Side-chain swaps in a minibinder against a Bacillota HTH Crp-type domain-containing protein

The target was an HTH Crp-type domain-containing protein from Bacillota, possibly a single domain of it. Its site was a largely helical, hydrophobic surface bordered by loops.

Target sequence: MRKNTLFFENQFIDFKPLLLEVGERYILEKGSIITNDIDPLYLYYVEKGIFRLSVNHIEGVSKTICFHGEGSICPYSLSRPINGKFHIDVDFFAITAITDIETIRIRPRDFYKALKNNPDLGIAMLDYVIMHSNLFMHESITLSYDSAFVKTCNIVYIYTHYLNKMGINLTQAEIGEIIGEKRLEVARSLKVLRDQGIIKTSRNCIEVLDPEALKLNCNPDFVS

Starting minibinder, 63 residues: GFSFDDDDDDFDWEEFFSKKSKNFLKKILFNFAQQLLFLYKNSPGISKEKVKDPLKKLASFFS

Structure prediction before any mutation:
């Protein structure tokens, strides 16, 4: 059973030797943005660091969808040849390095060859695409219905299990951007958690005092 | 939604999703359907059964 998650990791850890054989190590600096305008376009296996995936809208509004950490591949979708060039299949995604990222970068042609020659890689990639499609379908349904409070609880859970360990601290404004809520709604939700003794906050730092109570306030599709 | 239990090997998934993808979210979901079909066609380990349910699930958003 695949869970919906905001943080992807380790889906391709067993394929690292194969990916090193067909690709090369490369470091992306914090703030780097991966778009279709890059030539050559690469797929990146993450050895260390974090990408943030956002959906960009024509009117300049951006929403964070998920994060890709160690052992994952970004972009999450398989590039296809179009008029002899390989492209990221979706032009409206933004993929940003939110840390320096140590990668194995792979040209789409070489990844495609690896895919054809390695059935287990194909299955892993299929599962990965399914996980992302489920996340997007879930986001389109549940973010319309999950309260600002539940969405804040979900991101605090992700923060304590993944982001904080990488030295990443989130402001209330950044949390709002991630979950699609105003900073004031995030502040109100954090106050509820604080008043219940579930968290304490200081200088843009969130500490979870009662992890089990936090988990009970989360959408179960995002926590396991 | 759609039923995929009959002999539907000739169903043109690409045409179906292309005709239905008229807004931003449906374009994203169409891209996922394209990815599933690409993997099915190009990975020897992927059977029709492995892509059938995910395609049905994606198609339900276009109803």

Every structure and effect reported here rests on computational prediction, not measurement. The binder met the target through helix 2, helix 3 and the loop between them. Each variant was made from, and compared with, the baseline, meaning the best design so far. Swaps came in pairs, so their separate effects were not isolated.

When I46F/F61I was introduced into the starting design, predicted binding was greatly weakened. In the binder, loop residue Ile46 had lain against target Gly122 and Leu126, and Phe61 of helix 3 against target Met137 and Ile141. The variant could not be placed reliably, but crowding in the loop or lost aromatic coverage was plausible.

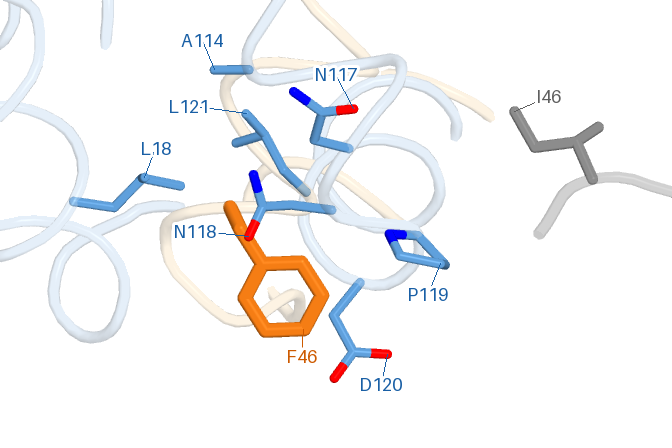
I46F overlaid on the earlier pose, with the old side chain gray, the new one orange and target residues, including Asn118, Pro119 and Leu121, blue. Dashes in these pictures mark polar contacts in a single prediction; the text goes by what most predictions agree on, which may be fewer bonds.

F32V/L39H appeared to impair modelled binding severely. On binder helix 2, Phe32 had contacted target Tyr76, His132, Ser133 and Phe136, while Leu39 sat among target Leu78, Leu115, Met125, Leu126 and Val129. No dependable complex emerged. Valine may have left a cavity, and polar histidine probably suited the hydrophobic pocket poorly.

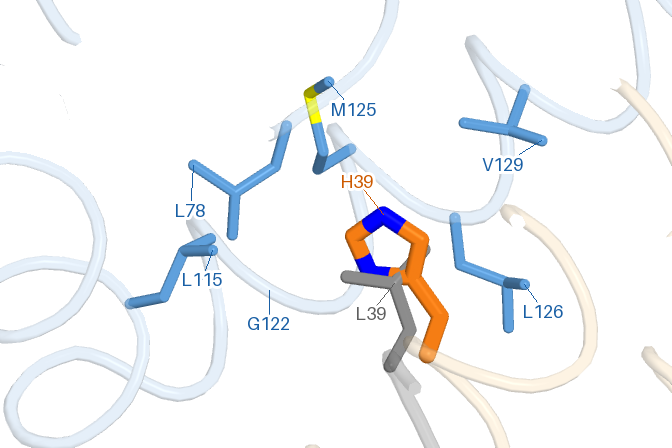
L39H among target Leu78, Leu115, Met125 and Leu126.

The predicted outcome for N31H/S43R was a large loss against the baseline. Binder Asn31 in helix 2 had only grazed target Ser77 and Asp89, as binder loop residue Ser43 had target Leu115, Pro119 and Gly122. These faint contacts did not explain the loss, and the new binding mode was uncertain.

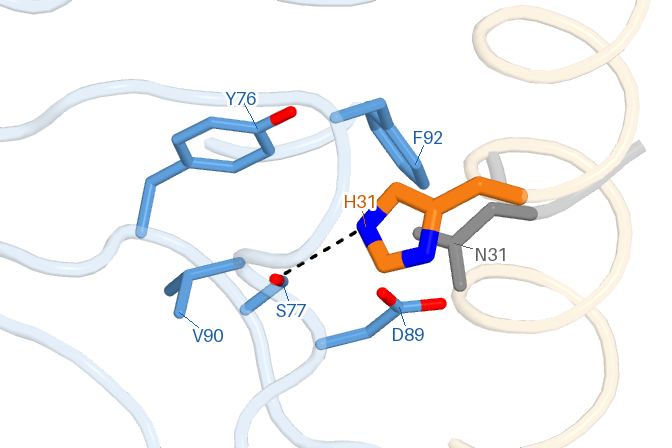
N31H near target Ser77, Asp89 and Phe92.

After F24N/I28M, predicted affinity was about level with the baseline, which was kept. In binder helix 2, Asn24 retained the old ring's contact with target Phe92 but not Val55, and Met28, like isoleucine, met target Phe92, Phe93 and Phe136. Binder Glu14 gained a salt bridge to target Arg80, and binder Asn31 a hydrogen bond to target Asp89, perhaps offsetting lost packing.

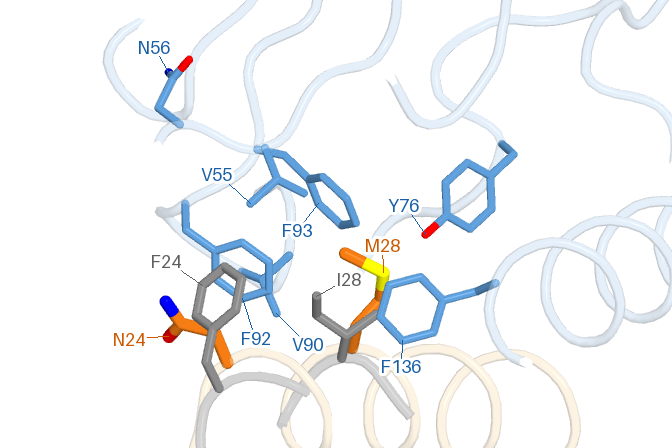
F24N/I28M beside target Val55, Phe92, Phe93 and Phe136.

When F38Y/G45I was introduced, computed binding was weakened and the pose became unreliable. Binder Phe38 in helix 2 had rested on target Leu78 and Tyr112, while binder Gly45 skimmed target Pro119 and Ile123. The added hydroxyl may have been costly to bury, or isoleucine may have restricted a loop that relied on glycine's flexibility.

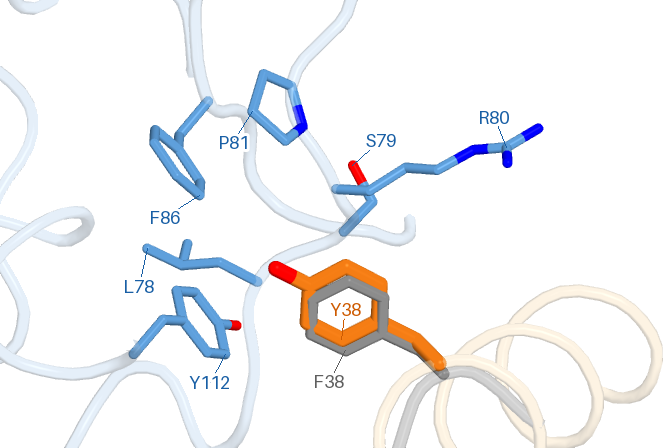
F38Y near target Leu78, Pro81, Phe86 and Tyr112.

I28W/F38R appeared to impair predicted binding greatly, leaving no trustworthy pose. Binder Ile28 had fitted against target Phe92, Phe93 and Phe136, where tryptophan was possibly too large. Arginine at binder position 38 put a charge where a nonpolar ring had covered target Leu78 and Tyr112.

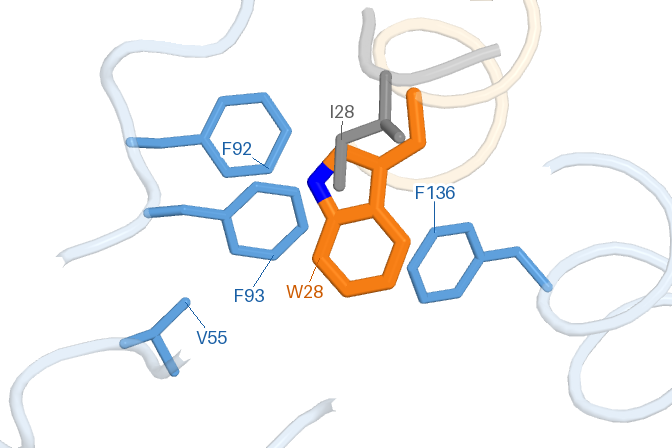
I28W beside target Val55, Phe92, Phe93 and Phe136.

The computed outcome for N31Y/I46S was a large loss, with the binder's placement unresolved. Tyrosine may have crowded binder position 31, near target Ser77 and Asp89. Small, polar serine was unlikely to reproduce the packing of binder Ile46 against target Gly122 and Leu126.

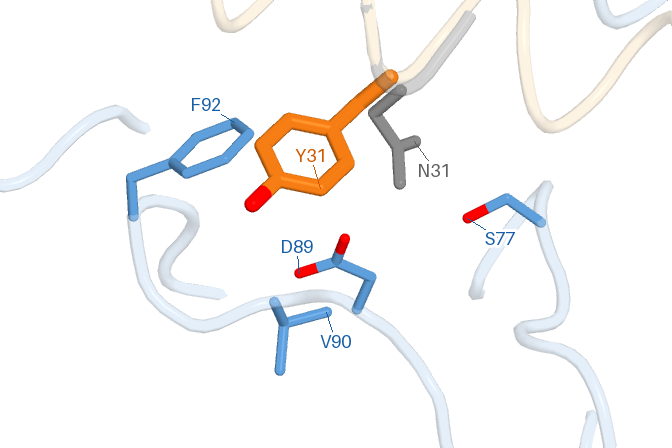
N31Y near target Ser77, Asp89, Val90 and Phe92.

After F24H/K50A, expected affinity roughly matched the baseline, which stayed in place. Binder His24 kept target Phe92 but lost Val55, and trimming Lys50 in binder helix 3 left little contact with target Leu126. Binder Asn31 again gained a hydrogen bond to target Asp89. Neither original side chain seemed essential.

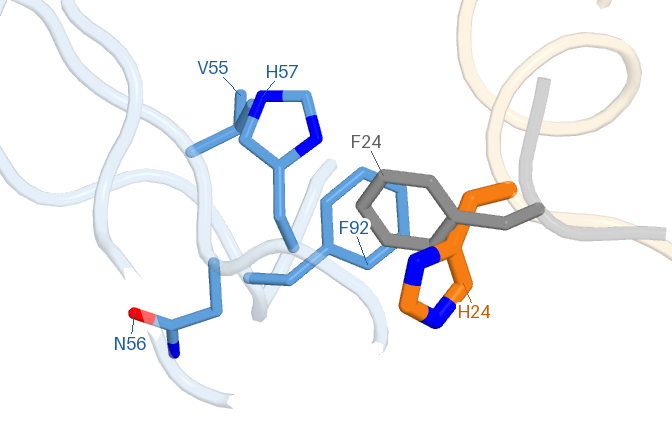
F24H beside target Val55, Asn56, His57 and Phe92.

When L25D/L36I was introduced, predicted binding improved, and this variant became the baseline. In binder helix 2, Asp25 gave up leucine's contact with target Ser140, whereas Ile36 reached target Leu126 in addition to Val129. Binder Val51 replaced Lys50 against target Leu126. Isoleucine's branching may have fitted this hydrophobic patch better, while aspartate could have suited an exposed edge.

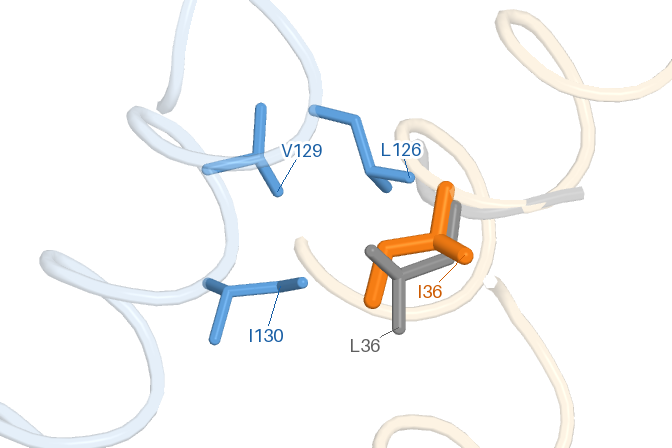
L36I against target Leu126, Val129 and Ile130.

F32Y/I36Q appeared to impair modelled binding sharply, and its contacts could not be assigned with confidence. In the new baseline, binder Phe32 lay against target Ser77, His132, Ser133 and Phe136, and binder Ile36 against target Leu126 and Val129. Both swaps brought polar groups to the interface's center, where they may have lacked room or hydrogen-bond partners.

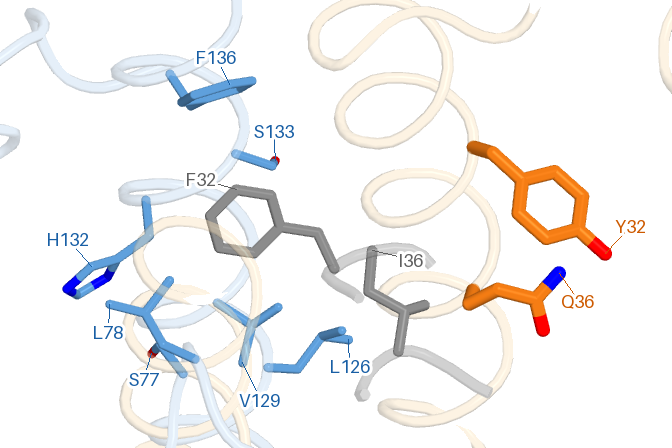
F32Y/I36Q overlaid on the earlier pose, near target Leu126, Val129, His132 and Phe136.

The predicted outcome for Q35S/L58I was a gain, and both swaps were carried forward. Gln35 in binder helix 2 had hydrogen-bonded to target Tyr76 and the Ser79 backbone. Serine instead bonded to the target's Leu78 backbone and still met Val129, suggesting that a short polar group suited this spot. In helix 3, binder Ile58 only brushed target Ser133 and Met137, the latter formerly covered by leucine. Elsewhere, binder Phe24 reached the target's own Ile58, and binder Asp25 reached target Phe136.

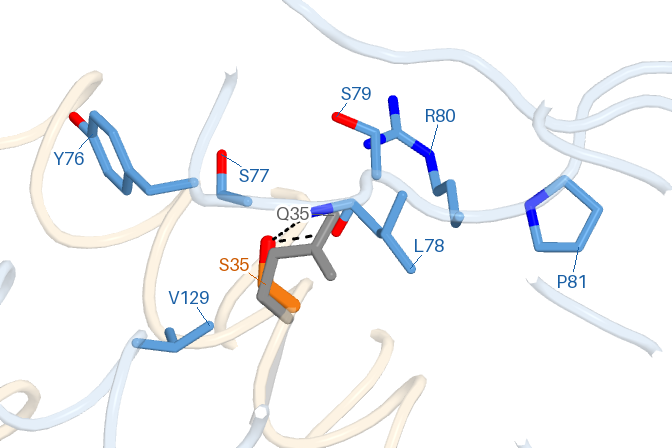
Q35S near target Tyr76, Leu78, Ser79 and Val129.

After F38M/K57V, the binder showed a large loss in predicted affinity. Its Phe38 had nestled among target Leu78, Pro81, Phe86 and Tyr112, whereas methionine met only Arg80 and Tyr112. In binder helix 3, Val57 kept target Met137 but could not make lysine's hydrogen bond to Asn134. Binder Asn42 also lost its hydrogen bond to target Tyr112, and a new backbone bond to target Lys116 apparently did not compensate.

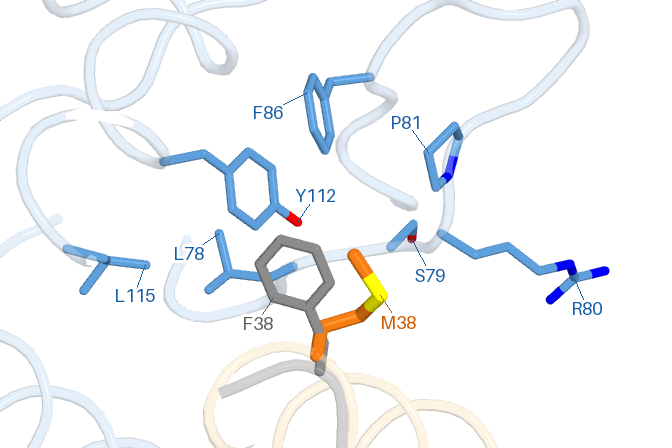
F38M among target Leu78, Arg80, Pro81, Phe86 and Tyr112.

When D25S/K57N was introduced, computed binding was weakened. Binder Ser25 preserved the contact with target Phe136, but binder Asn57 lost the hydrogen bond to target Asn134 and scarcely reached Met137. Asparagine was probably too short to replace lysine, although a cost from removing aspartate's charge could not be excluded.

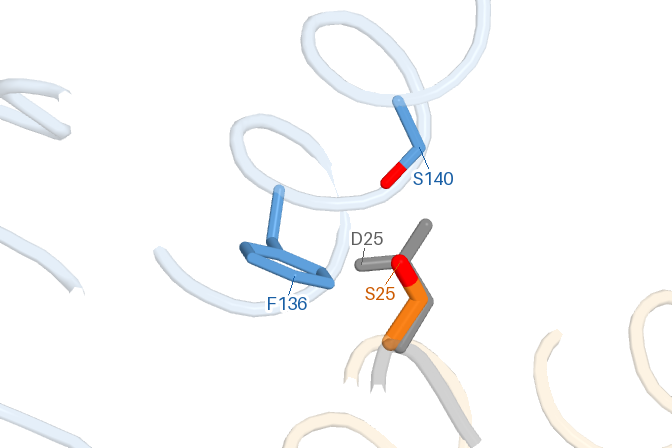
D25S beside target Phe136 and Ser140.

F38I/K57R appeared to impair predicted binding. Binder Ile38 met target Leu78, Ser79 and Tyr112 but missed Pro81 and Phe86, and binder Asn42 parted from target Tyr112. Binder Arg57 stayed on target Met137 but lost the Asn134 hydrogen bond and lay close to target Arg2, a possible source of repulsion.

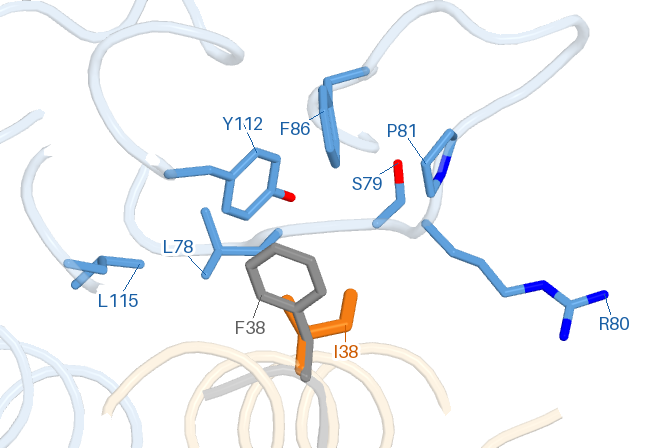
F38I near target Leu78, Ser79, Phe86 and Tyr112.

The modelled outcome for S43A/P54K was a large loss. Binder Ala43, like serine, made only marginal contact. Lys54 in binder helix 3 kept proline's contact with target Ile130 and added hydrogen bonds to Ser133 and Asn134. However, binder Lys57 lost its bond to target Asn134, and binder Ile28 left target Phe92. The contacts did not clearly explain so large a drop, though removing proline may have altered the helix.

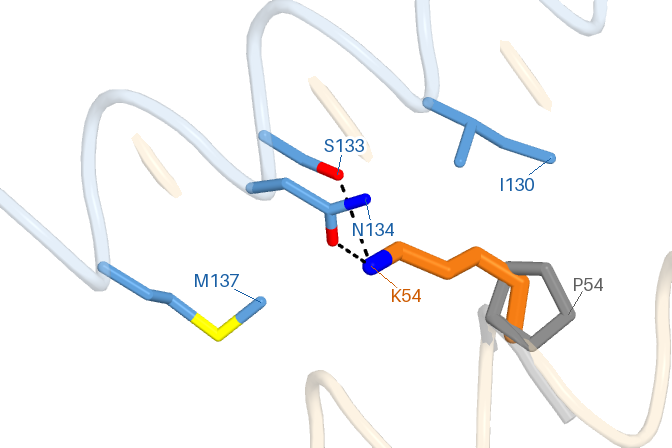
P54K beside target Ile130, Ser133, Asn134 and Met137.

After F24L/I46V, the binder showed a gain in predicted affinity, and both swaps were kept. Binder Leu24 retained target Phe92 while releasing target Val55 and Ile58, and binder Val46 covered target Gly122 and Leu126 as isoleucine had. Binder Phe32 gained contact with target Val129, so the smaller hydrophobic side chains may have let helix 2 settle more closely.

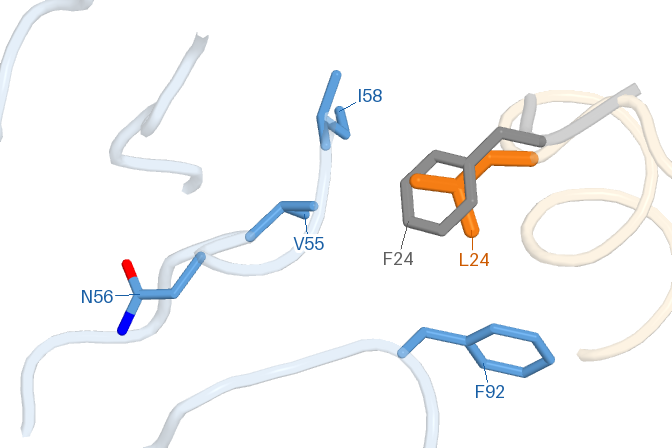
F24L near target Val55, Ile58 and Phe92.

The best design overall carried F24L/L25D/Q35S/L36I/I46V/L58I. It was predicted to bind far better than the start, with a confidently modelled interface.

Final sequence: GFSFDDDDDDFDWEEFFSKKSKNLDKKILFNFAQSILFLYKNSPGVSKEKVKDPLKKIASFFS

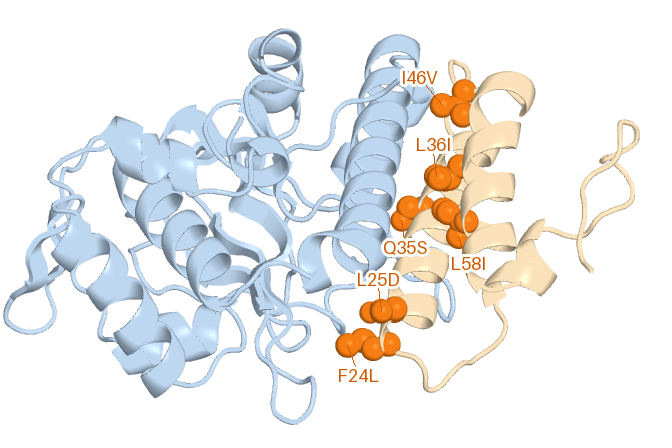
The final complex, with the target pale blue, the binder pale orange and side chains differing from the start as orange spheres.

Within the limits of paired swaps, the predictions favored a hydrophobic face on binder helix 2. This comprised a medium-sized side chain at 28 for target Phe92, Phe93 and Phe136, phenylalanine at 32 for target His132 and Phe136, isoleucine at 36 and leucine at 39 around target Leu126, and phenylalanine at 38 between target Leu78 and Tyr112. The favored polar links joined binder Ser35 to the target's Leu78 backbone, binder Asn42 to target Tyr112, and binder Lys57 to target Asn134. Binder position 24 was tolerant and did best as leucine alongside valine at 46, while binder Pro54 and Phe61 covered target Ile130, Met137 and Ile141. The predictions disfavored variants with bulkier rings at binder positions 28, 31 or 46, polar side chains at 36, 39 or 46, or any tested replacement of binder Phe32, Phe38 or Lys57.